Client: My target is a DinB family protein from Chitinophagaceae, possibly just one domain of it: MDHANKRTFLLGQFVPLLQQIPSDTLPHWGKMTLQQMTEHFSDYVRLAAGKIVPKEMVTPPSQLPQMLAFLESEKPFRENTPNPLMPEVPAPVRNRSIAEAFAELQGALDQFDATFAANPHLTTLNPFFGDLNFQQNVQLLYKHATHHLRQFGVTIG

The starting binder is an 83-residue minibinder: SAARERRYRRILRRLERILERAERRVRRNGGGARERALSDGLDRAPEFVLLAFDETGERDAEAARFFRRLIILVFDVFDRLAQ

This is the structural model for those sequences.
Amino acid sequence: MDHANKRTFLLGQFVPLLQQIPSDTLPHWGKMTLQQMTEHFSDYVRLAAGKIVPKEMVTPPSQLPQMLAFLESEKPFRENTPNPLMPEVPAPVRNRSIAEAFAELQGALDQFDATFAANPHLTTLNPFFGDLNFQQNVQLLYKHATHHLRQFGVTIG
Amino acid sequence: SAARERRYRRILRRLERILERAERRVRRNGGGARERALSDGLDRAPEFVLLAFDETGERDAEAARFFRRLIILVFDVFDRLAQ
Repeated sequence: MDHANKRTFLLGQFVPLLQQIPSDTLPHWGKMTLQQMTEHFSDYVRLAAGKIVPKEMVTPPSQLPQMLAFLESEKPFRENTPNPLMPEVPAPVRNRSIAEAFAELQGALDQFDATFAANPHLTTLNPFFGDLNFQQNVQLLYKHATHHLRQFGVTIG
Repeated sequence: SAARERRYRRILRRLERILERAERRVRRNGGGARERALSDGLDRAPEFVLLAFDETGERDAEAARFFRRLIILVFDVFDRLAQ
């Protein structure tokens, strides 16, 4: 799937797919509820938009080129990676309902797209990959979106 | 905390198994198959570290230091294999 199709999926298809999942669906791995995952993803989108700025880098500067090569590969997150490591406690929900969480996520995605449309050469900082442009952020968000859809039993493509 | 330490130990053990499998595949092959095995390892191991960081939910300095060590370990192994 090319970058234009991945953008279209994130902005127009991702939240509708999440809305079709029964709200009490148990994840295939991890401890997050669907609402907790949805709110977690909104934070990914805000990071991609530059609304959340990481306090510390994880990847040492000397390793950033290799991390970027991994990101830019067309490989999806693999099935043998989904055996997740559980956090001590998932972050508590911040929305009164899952419907409000979906609206928050859609709003974050729309703002991400608008931010880069207004400034197409913008880069935003990611703790694993360094400064990412629009296409790189879309690539990463798409990998995460398909990963979390599988977490809740939805396979696309 | 003890729960965090147990989780980090599990993450490290899982990464070590991923790296050991990748090392065996690289060493068993030559030519194009070796290069593909190396490329697959360089994709899979960083992918695991990223997903493990994501699923822990921890973003403090301790978490950053632990996952930094994991990334360094991954690339140290593959740098040796690429020589």

What is the site like?

Consultant: Every structure and outcome here is computed, not measured. The target offers a hydrophobic surface of Met67, Phe70, Phe77, Phe128 and Phe129, beside His40, Tyr44, His144 and His147. Around it lie basic Lys75 and Arg78 and a loop running through Glu56, Val58 and Pro60. The binder docks mainly through its second and third helices.

Client: After F53R+E58V+A64Q in the binder, does binding go down?

Consultant: Yes, predicted binding falls sharply. Binder Phe53 originally rests on target Val58 and Phe128, and Ala64 on target Glu56, while Glu58 has no stable contact. The variant has no reliable pose. Putting a charge against that hydrophobic patch is a plausible cause, though not an isolated one.

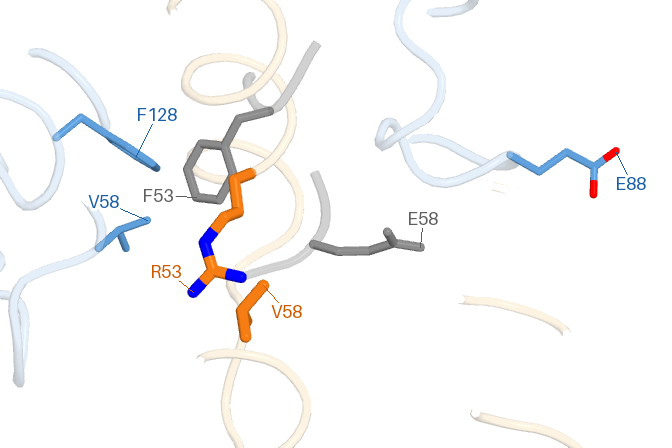
F53R+E58V near target Val58, Glu88 and Phe128, with old side chains gray, new ones orange and target residues blue. Each close-up shows one of several predicted models, with close polar atoms joined by dashes; the description keeps to bonds found in a majority of the models.

Client: True or false: R44D+D54I would cost the binder some binding.

Consultant: True, binding is predicted to drop. On helix 2, Asp44 turns a like-charge encounter with target Arg78 into a salt bridge, which should help. But Ile54 loses Asp54's packing on target Tyr44 and hydrogen-bonds to His40 through backbone instead. I suspect a hydrocarbon suits this polar pocket poorly.

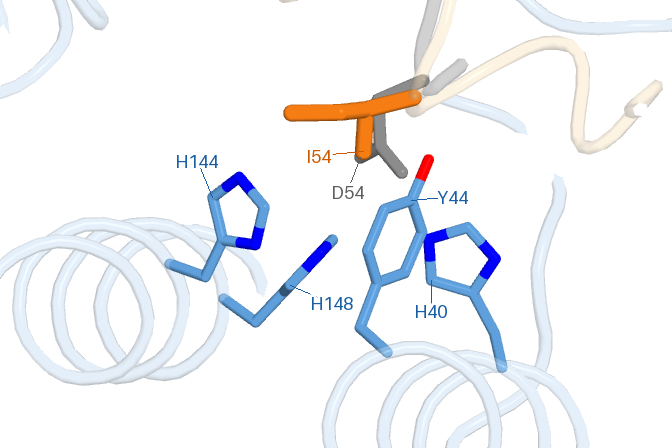
D54I among target His40, Tyr44, His144 and His148.

Client: Does the S1R+F53Y+R68F variant enhance binding?

Consultant: No, predicted binding is far weaker, and no convincing pose emerges. Binder Ser1 has no regular partner, and Tyr53 keeps an aromatic ring. Phe68, however, cannot supply the side-chain hydrogen bond that Arg68 on helix 3 gives to the target's Met57 backbone, which may be the costly part.

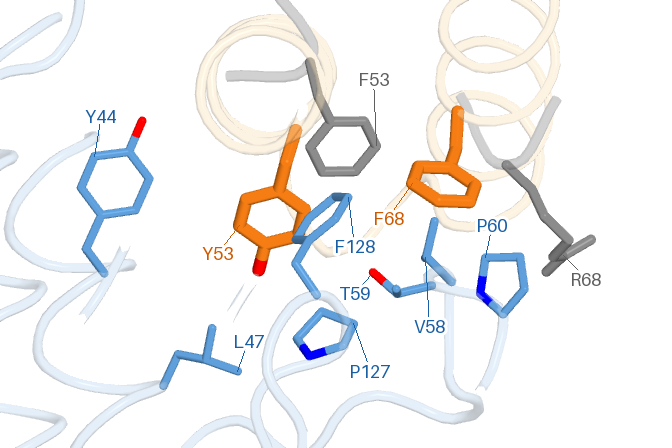
R68F+F53Y with target Val58, Thr59, Pro60, Pro127 and Phe128.

Client: Does binding go down after E55N+F75T?

Consultant: Yes, steeply, in a prediction that leaves the pose uncertain. Binder Glu55 only grazes the target, whereas Phe75 on helix 3 lies against target Gln63, Gln66 and Met67. A small threonine probably cannot cover that surface, though either substitution could be responsible.

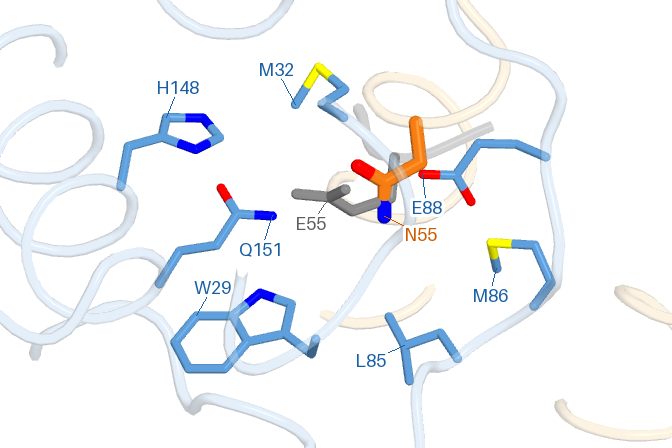
E55N near target Trp29, Met32, Leu85, Met86 and His148.

Client: True or false: E47R+D54W would cost binding.

Consultant: True, the predicted loss is large. Binder Trp54 adds packing on target Phe41 and hydrogen bonds to His144 and His148. Meanwhile Arg47 keeps only target Phe70, losing Glu47's contacts with Phe77 and Arg78. The ring may be too bulky, or the new positive charge unwelcome near target Arg78.

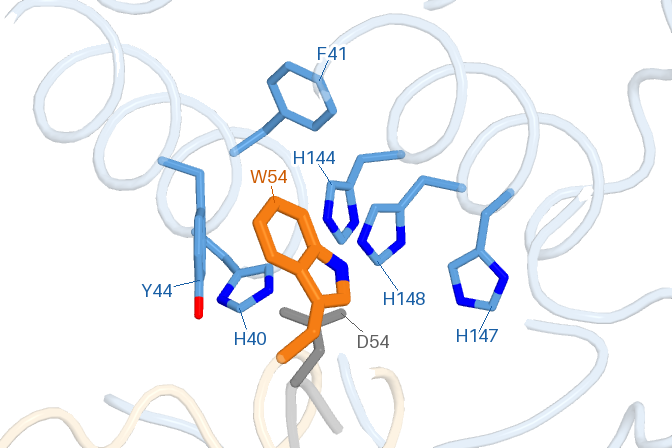
D54W among target His40, Phe41, Tyr44, His144, His147 and His148.

Client: Does R44E+E47A enhance binding?

Consultant: Yes, predicted binding improves, making this the running best. Binder Glu44 still lies against target Arg78, now without like-charge repulsion. Ala47 gives up a hydrogen bond to that arginine's backbone and only brushes target Phe70 and Phe77. Removing a carboxylate from beside those rings may help, as may the charge reversal.

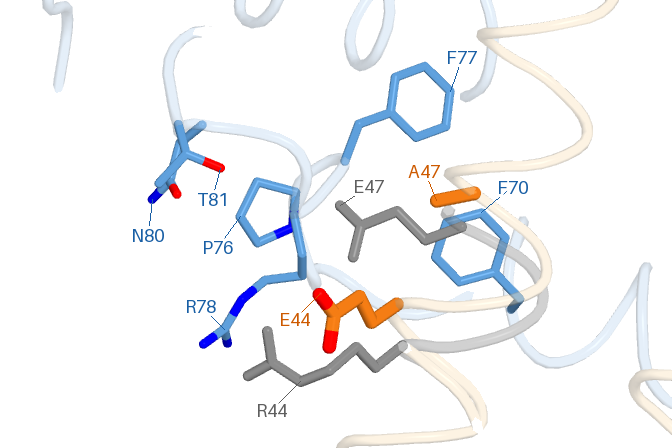
E47A+R44E beside target Phe70, Phe77, Arg78 and Asn80.

Client: From that design, does D54S+F67L+R68K send binding down?

Consultant: Yes, predicted binding plunges, with no dependable pose. In the running best, binder Asp54 meets target Tyr44 and Phe67 skims Val58. Binder Arg68 pairs with target Glu56 and hydrogen-bonds to the Met57 backbone. Lysine keeps the charge but may not manage both jobs, and the smaller serine and leucine could also contribute.

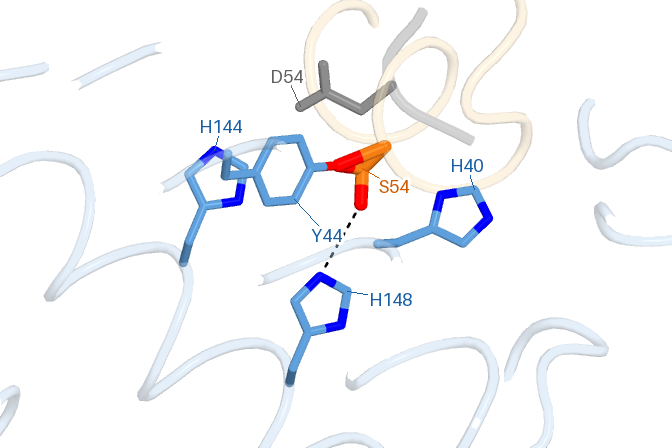
D54S near target His40, Tyr44, His144 and His148.

Client: True or false: D43G+E55V+F67V would cost binding.

Consultant: True, a heavy loss is predicted, and the binder cannot be placed with confidence. Gly43 removes the salt bridge from binder Asp43 to target Lys75 and may loosen helix 2. The valines replace Glu55, which touches target Met86, and Phe67. Both glycine and valine are relatively poor helix formers.

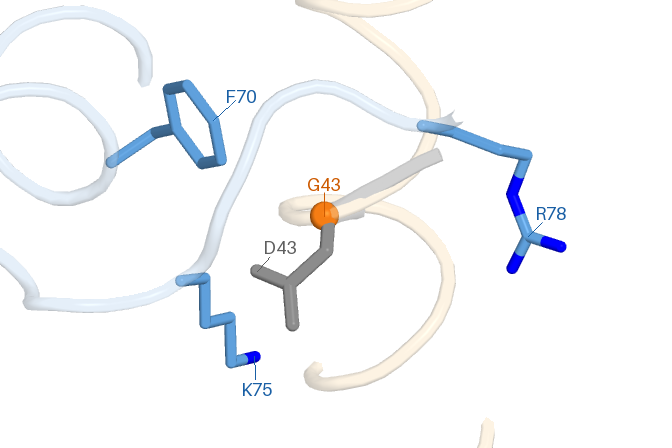
D43G near target Phe70, Lys75 and Arg78.

Client: Does R27N+A64Y enhance binding?

Consultant: Yes, it is predicted to, and it becomes the running best. Binder Ala64 on helix 3 reaches only target Glu56, while Tyr64 extends along Met57 and Val58 too. Position 27 on helix 1 has no lasting target contact either way, so the ring's wider coverage is the likelier explanation.

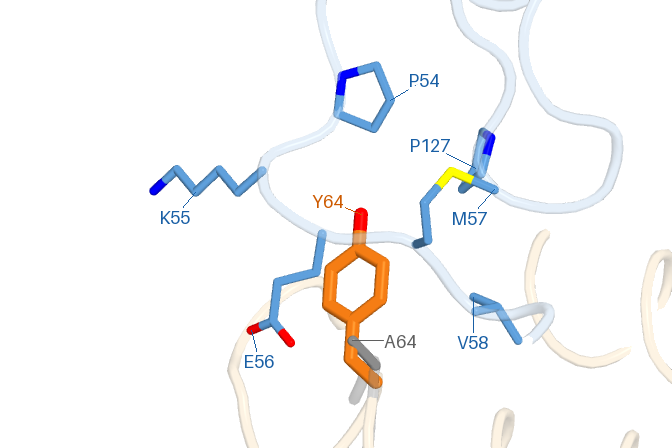
A64Y along target Lys55, Glu56, Met57 and Val58.

Client: Does binding go down with R7W+R21W+L42M?

Consultant: Yes, predicted binding declines. On helix 1, Trp7 lies over target Leu85, Met86 and Pro87 but surrenders Arg7's salt bridge to Glu88, which binder Arg10 takes up. Trp21 finds no steady partner, and Met42 reaches target Gln66. Binder Pro46 and Phe53 lose their respective packing on target Phe70 and Val58, perhaps outweighing those peripheral gains.

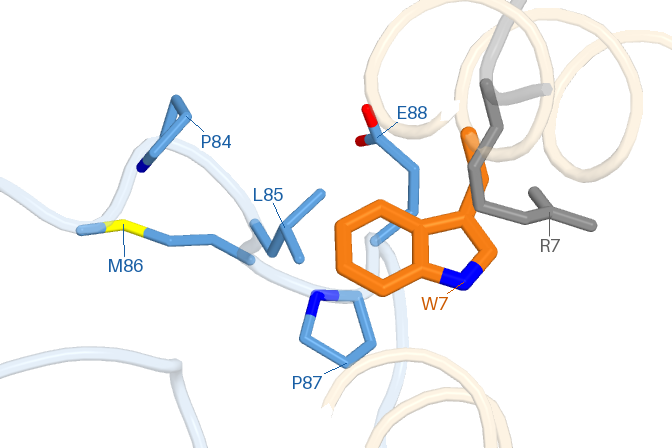
R7W beside target Leu85, Met86, Pro87 and Glu88.

Client: True or false: A61G+Y64F+I72V would cost binding.

Consultant: False, predicted binding is about the same, and the running best stays. On helix 3, Phe64 keeps target Glu56 and Val58 but not Met57, Val72 still meets Pro60, and Gly61 grazes Glu56 as alanine does. The ring at binder position 64 seems to matter more than its hydroxyl.

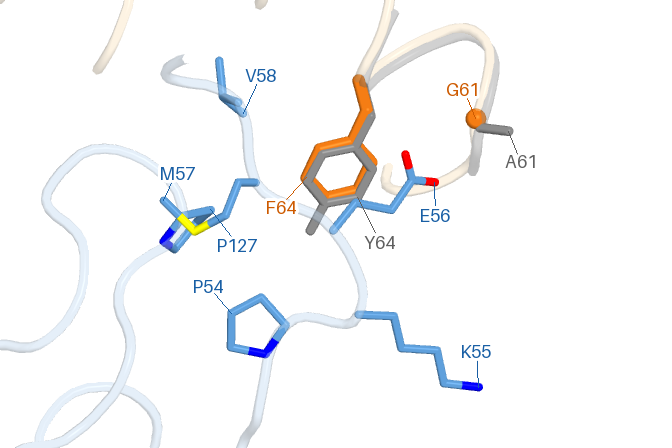
Y64F+A61G near target Glu56, Met57 and Val58.

Client: Does E58F+I72T enhance binding?

Consultant: No, predicted binding is greatly reduced. In a binder loop, Phe58 finds new packing on target Asp43, Tyr44 and Leu47. But polar Thr72 nearly lets go of Ile72's partner, target Pro60, and binder Asp40 loses its salt bridge to Lys75. The new ring may pull the binder out of register.

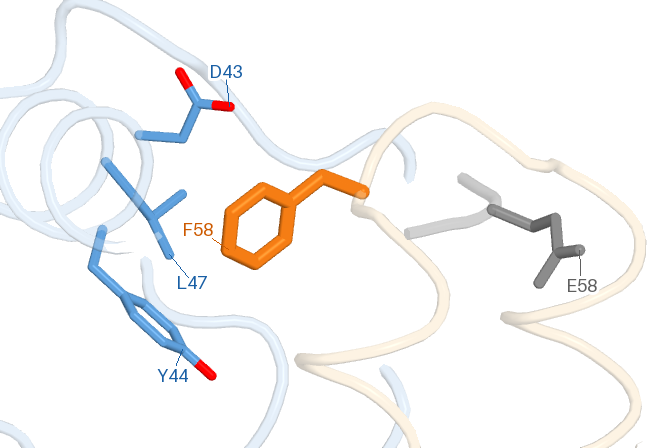
E58F against target Asp43, Tyr44 and Leu47, with the old binder laid onto the new pose.

Client: After R14E+P46L+F53Y, does binding go down?

Consultant: No, it is predicted to go up, and this is now the running best. Binder Leu46 keeps proline's contacts with target Met67 and Phe70 and should suit helix 2 better. Tyr53 retains target Phe128 and trades Val58 for Pro127, while binder Phe67 settles on Val58 and Tyr64 hydrogen-bonds to the target's Lys55 backbone. Position 14 remains marginal. The credit cannot be divided, but F53Y is evidently tolerable here, despite its earlier appearance with S1R+R68F.

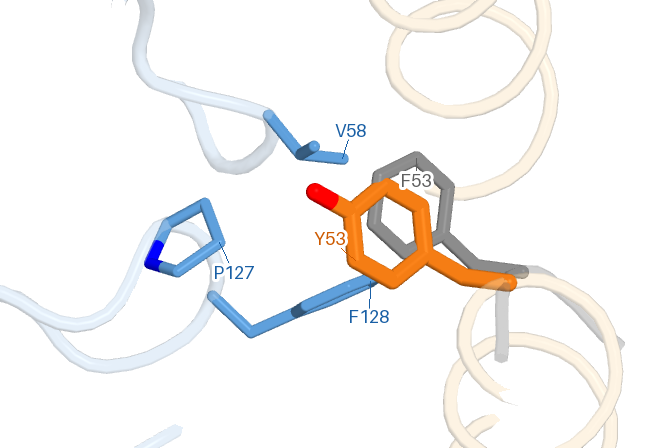
F53Y beside target Val58, Pro127 and Phe128.

Client: True or false: S39N+L50K would cost binding.

Consultant: False, predicted binding holds roughly level, so the running best is unchanged. Binder Asn39 loses Ser39's hydrogen bond to target Lys75. Lys50 gives up Leu50's contact with target Phe77 but keeps Phe128 and Phe129 and hydrogen-bonds to His144. Its long hydrocarbon stem apparently stands in for leucine.

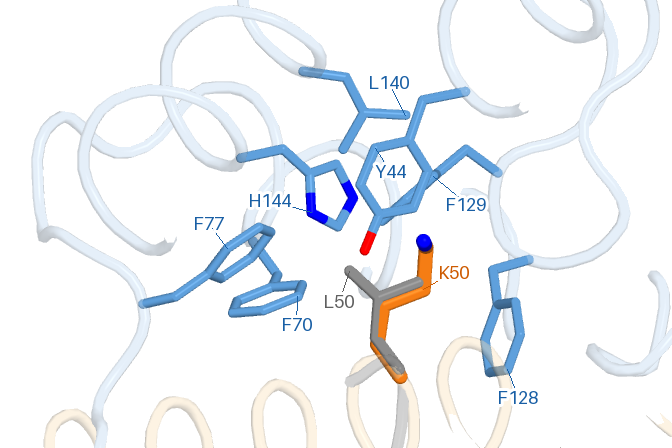
L50K among target Phe77, Phe128, Phe129 and His144.

Client: Does L51S+F67Y enhance binding?

Consultant: No, it reduces predicted binding. Binder Leu51 on helix 2 fits against target Phe77 and His147, where serine makes little contact. Tyr67 also eases off target Val58, and binder Tyr53 leaves Pro127. Lost hydrophobic packing is a reasonable reading.

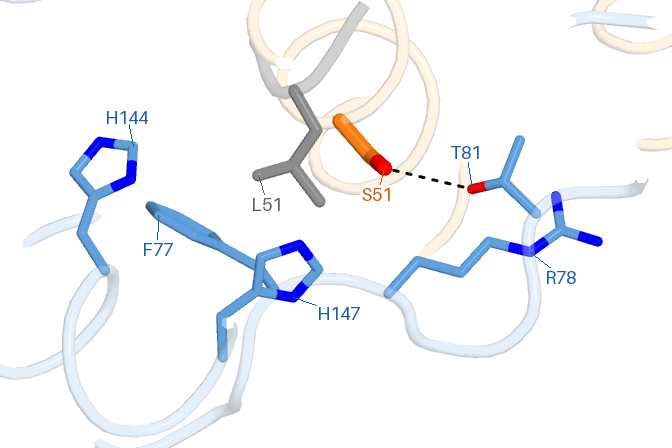
L51S near target Phe77, Arg78 and His147.

Client: Does binding go down after F67I+I71R?

Consultant: Yes, by a wide predicted margin. Binder Ile67 keeps target Val58 and adds Phe128. Arg71 abandons Ile71's contact with Phe128 and hydrogen-bonds to target Gln63 and the Val58 backbone, while binder Ile72 loses Pro60. Those bonds probably do not repay the cost of a charge in this hydrophobic region.

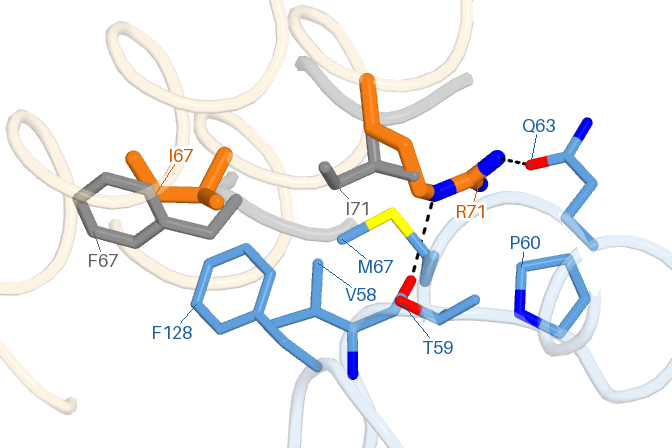
I71R+F67I near target Val58, Thr59, Pro60, Gln63 and Phe128.

Client: True or false: L50A+L51V would cost binding.

Consultant: True, some loss is predicted. Binder Val51 retains target Phe77 and His147 and adds Arg78. Ala50, though, leaves Phe77 and Phe129 and scarcely reaches Phe128. Since lysine is tolerated there, side-chain length appears to be what position 50 needs.

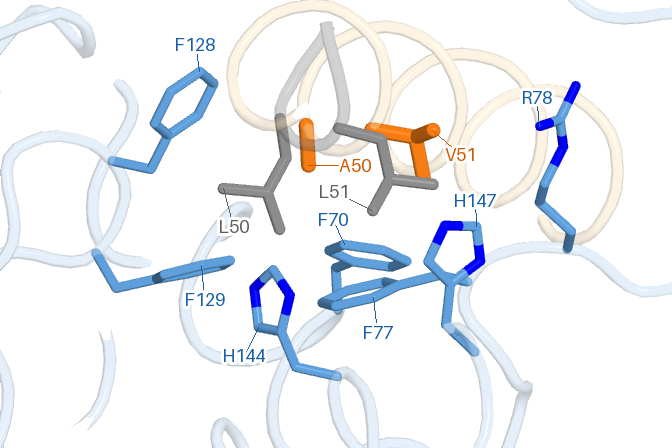
L51V+L50A with target Phe77, Arg78, Phe128, Phe129 and His147.

Client: Does E14D+D54Q enhance binding?

Consultant: No, predicted binding is essentially unaltered, and the running best stands. Binder Asp14 drops a faint contact with target Pro84. Gln54 keeps Asp54's packing on target Tyr44 and adds a hydrogen bond to His144, suggesting that this pocket accepts a medium-sized polar residue without a charge.

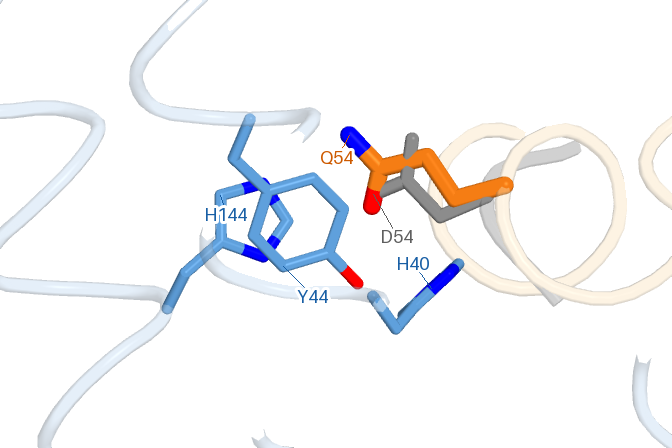
D54Q among target His40, Tyr44 and His144.

Client: Which design is best overall?

Consultant: The one that accumulates R44E+E47A, R27N+A64Y and R14E+P46L+F53Y. Its predicted binding is far better than the start's, and its modelled interface is confident: SAARERRYRRILRELERILERAERRVNRNGGGARERALSDGLDEALAFVLLAYDETGERDAEAYRFFRRLIILVFDVFDRLAQ

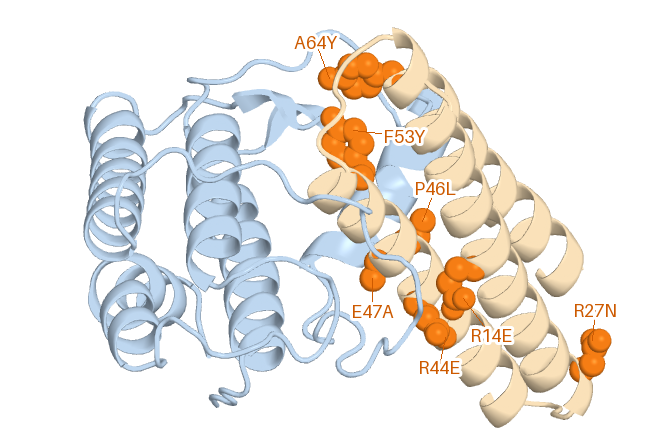
The final complex, target pale blue and binder pale orange, with side chains that differ from the start as orange spheres.

Client: What does this target want from a binder?

Consultant: The predictions favor a hydrophobic center with polar edges, although substitutions come in groups, so individual roles are inferences. On binder helix 2, they favor Leu46 against target Met67 and Phe70, a small Ala47, a long side chain at 50 over Phe128 and Phe129, Leu51 against Phe77 and His147, and an aromatic at 53 on Phe128. Acidic binder residues at 40, 43 and 44 complement target Lys75 and Arg78, and aspartate or glutamine at 54 suits Tyr44.

On helix 3, they favor an aromatic at 64 and Phe67 along target Val58, with Arg68 securing Glu56 and the Met57 backbone. Binder Ile71 covers target Phe128, isoleucine or valine at 72 meets Pro60, and Phe75 lies on Gln63, Gln66 and Met67.

They argue against arginine at binder positions 47, 53 or 71, replacing Arg68, cutting 50 or 51 down to a very small residue, threonine at 72 or 75, glycine at 43, and isoleucine, tryptophan or serine at 54. Extra contacts from large rings at 7 or 58 bring no predicted benefit in variants that also lose established ones.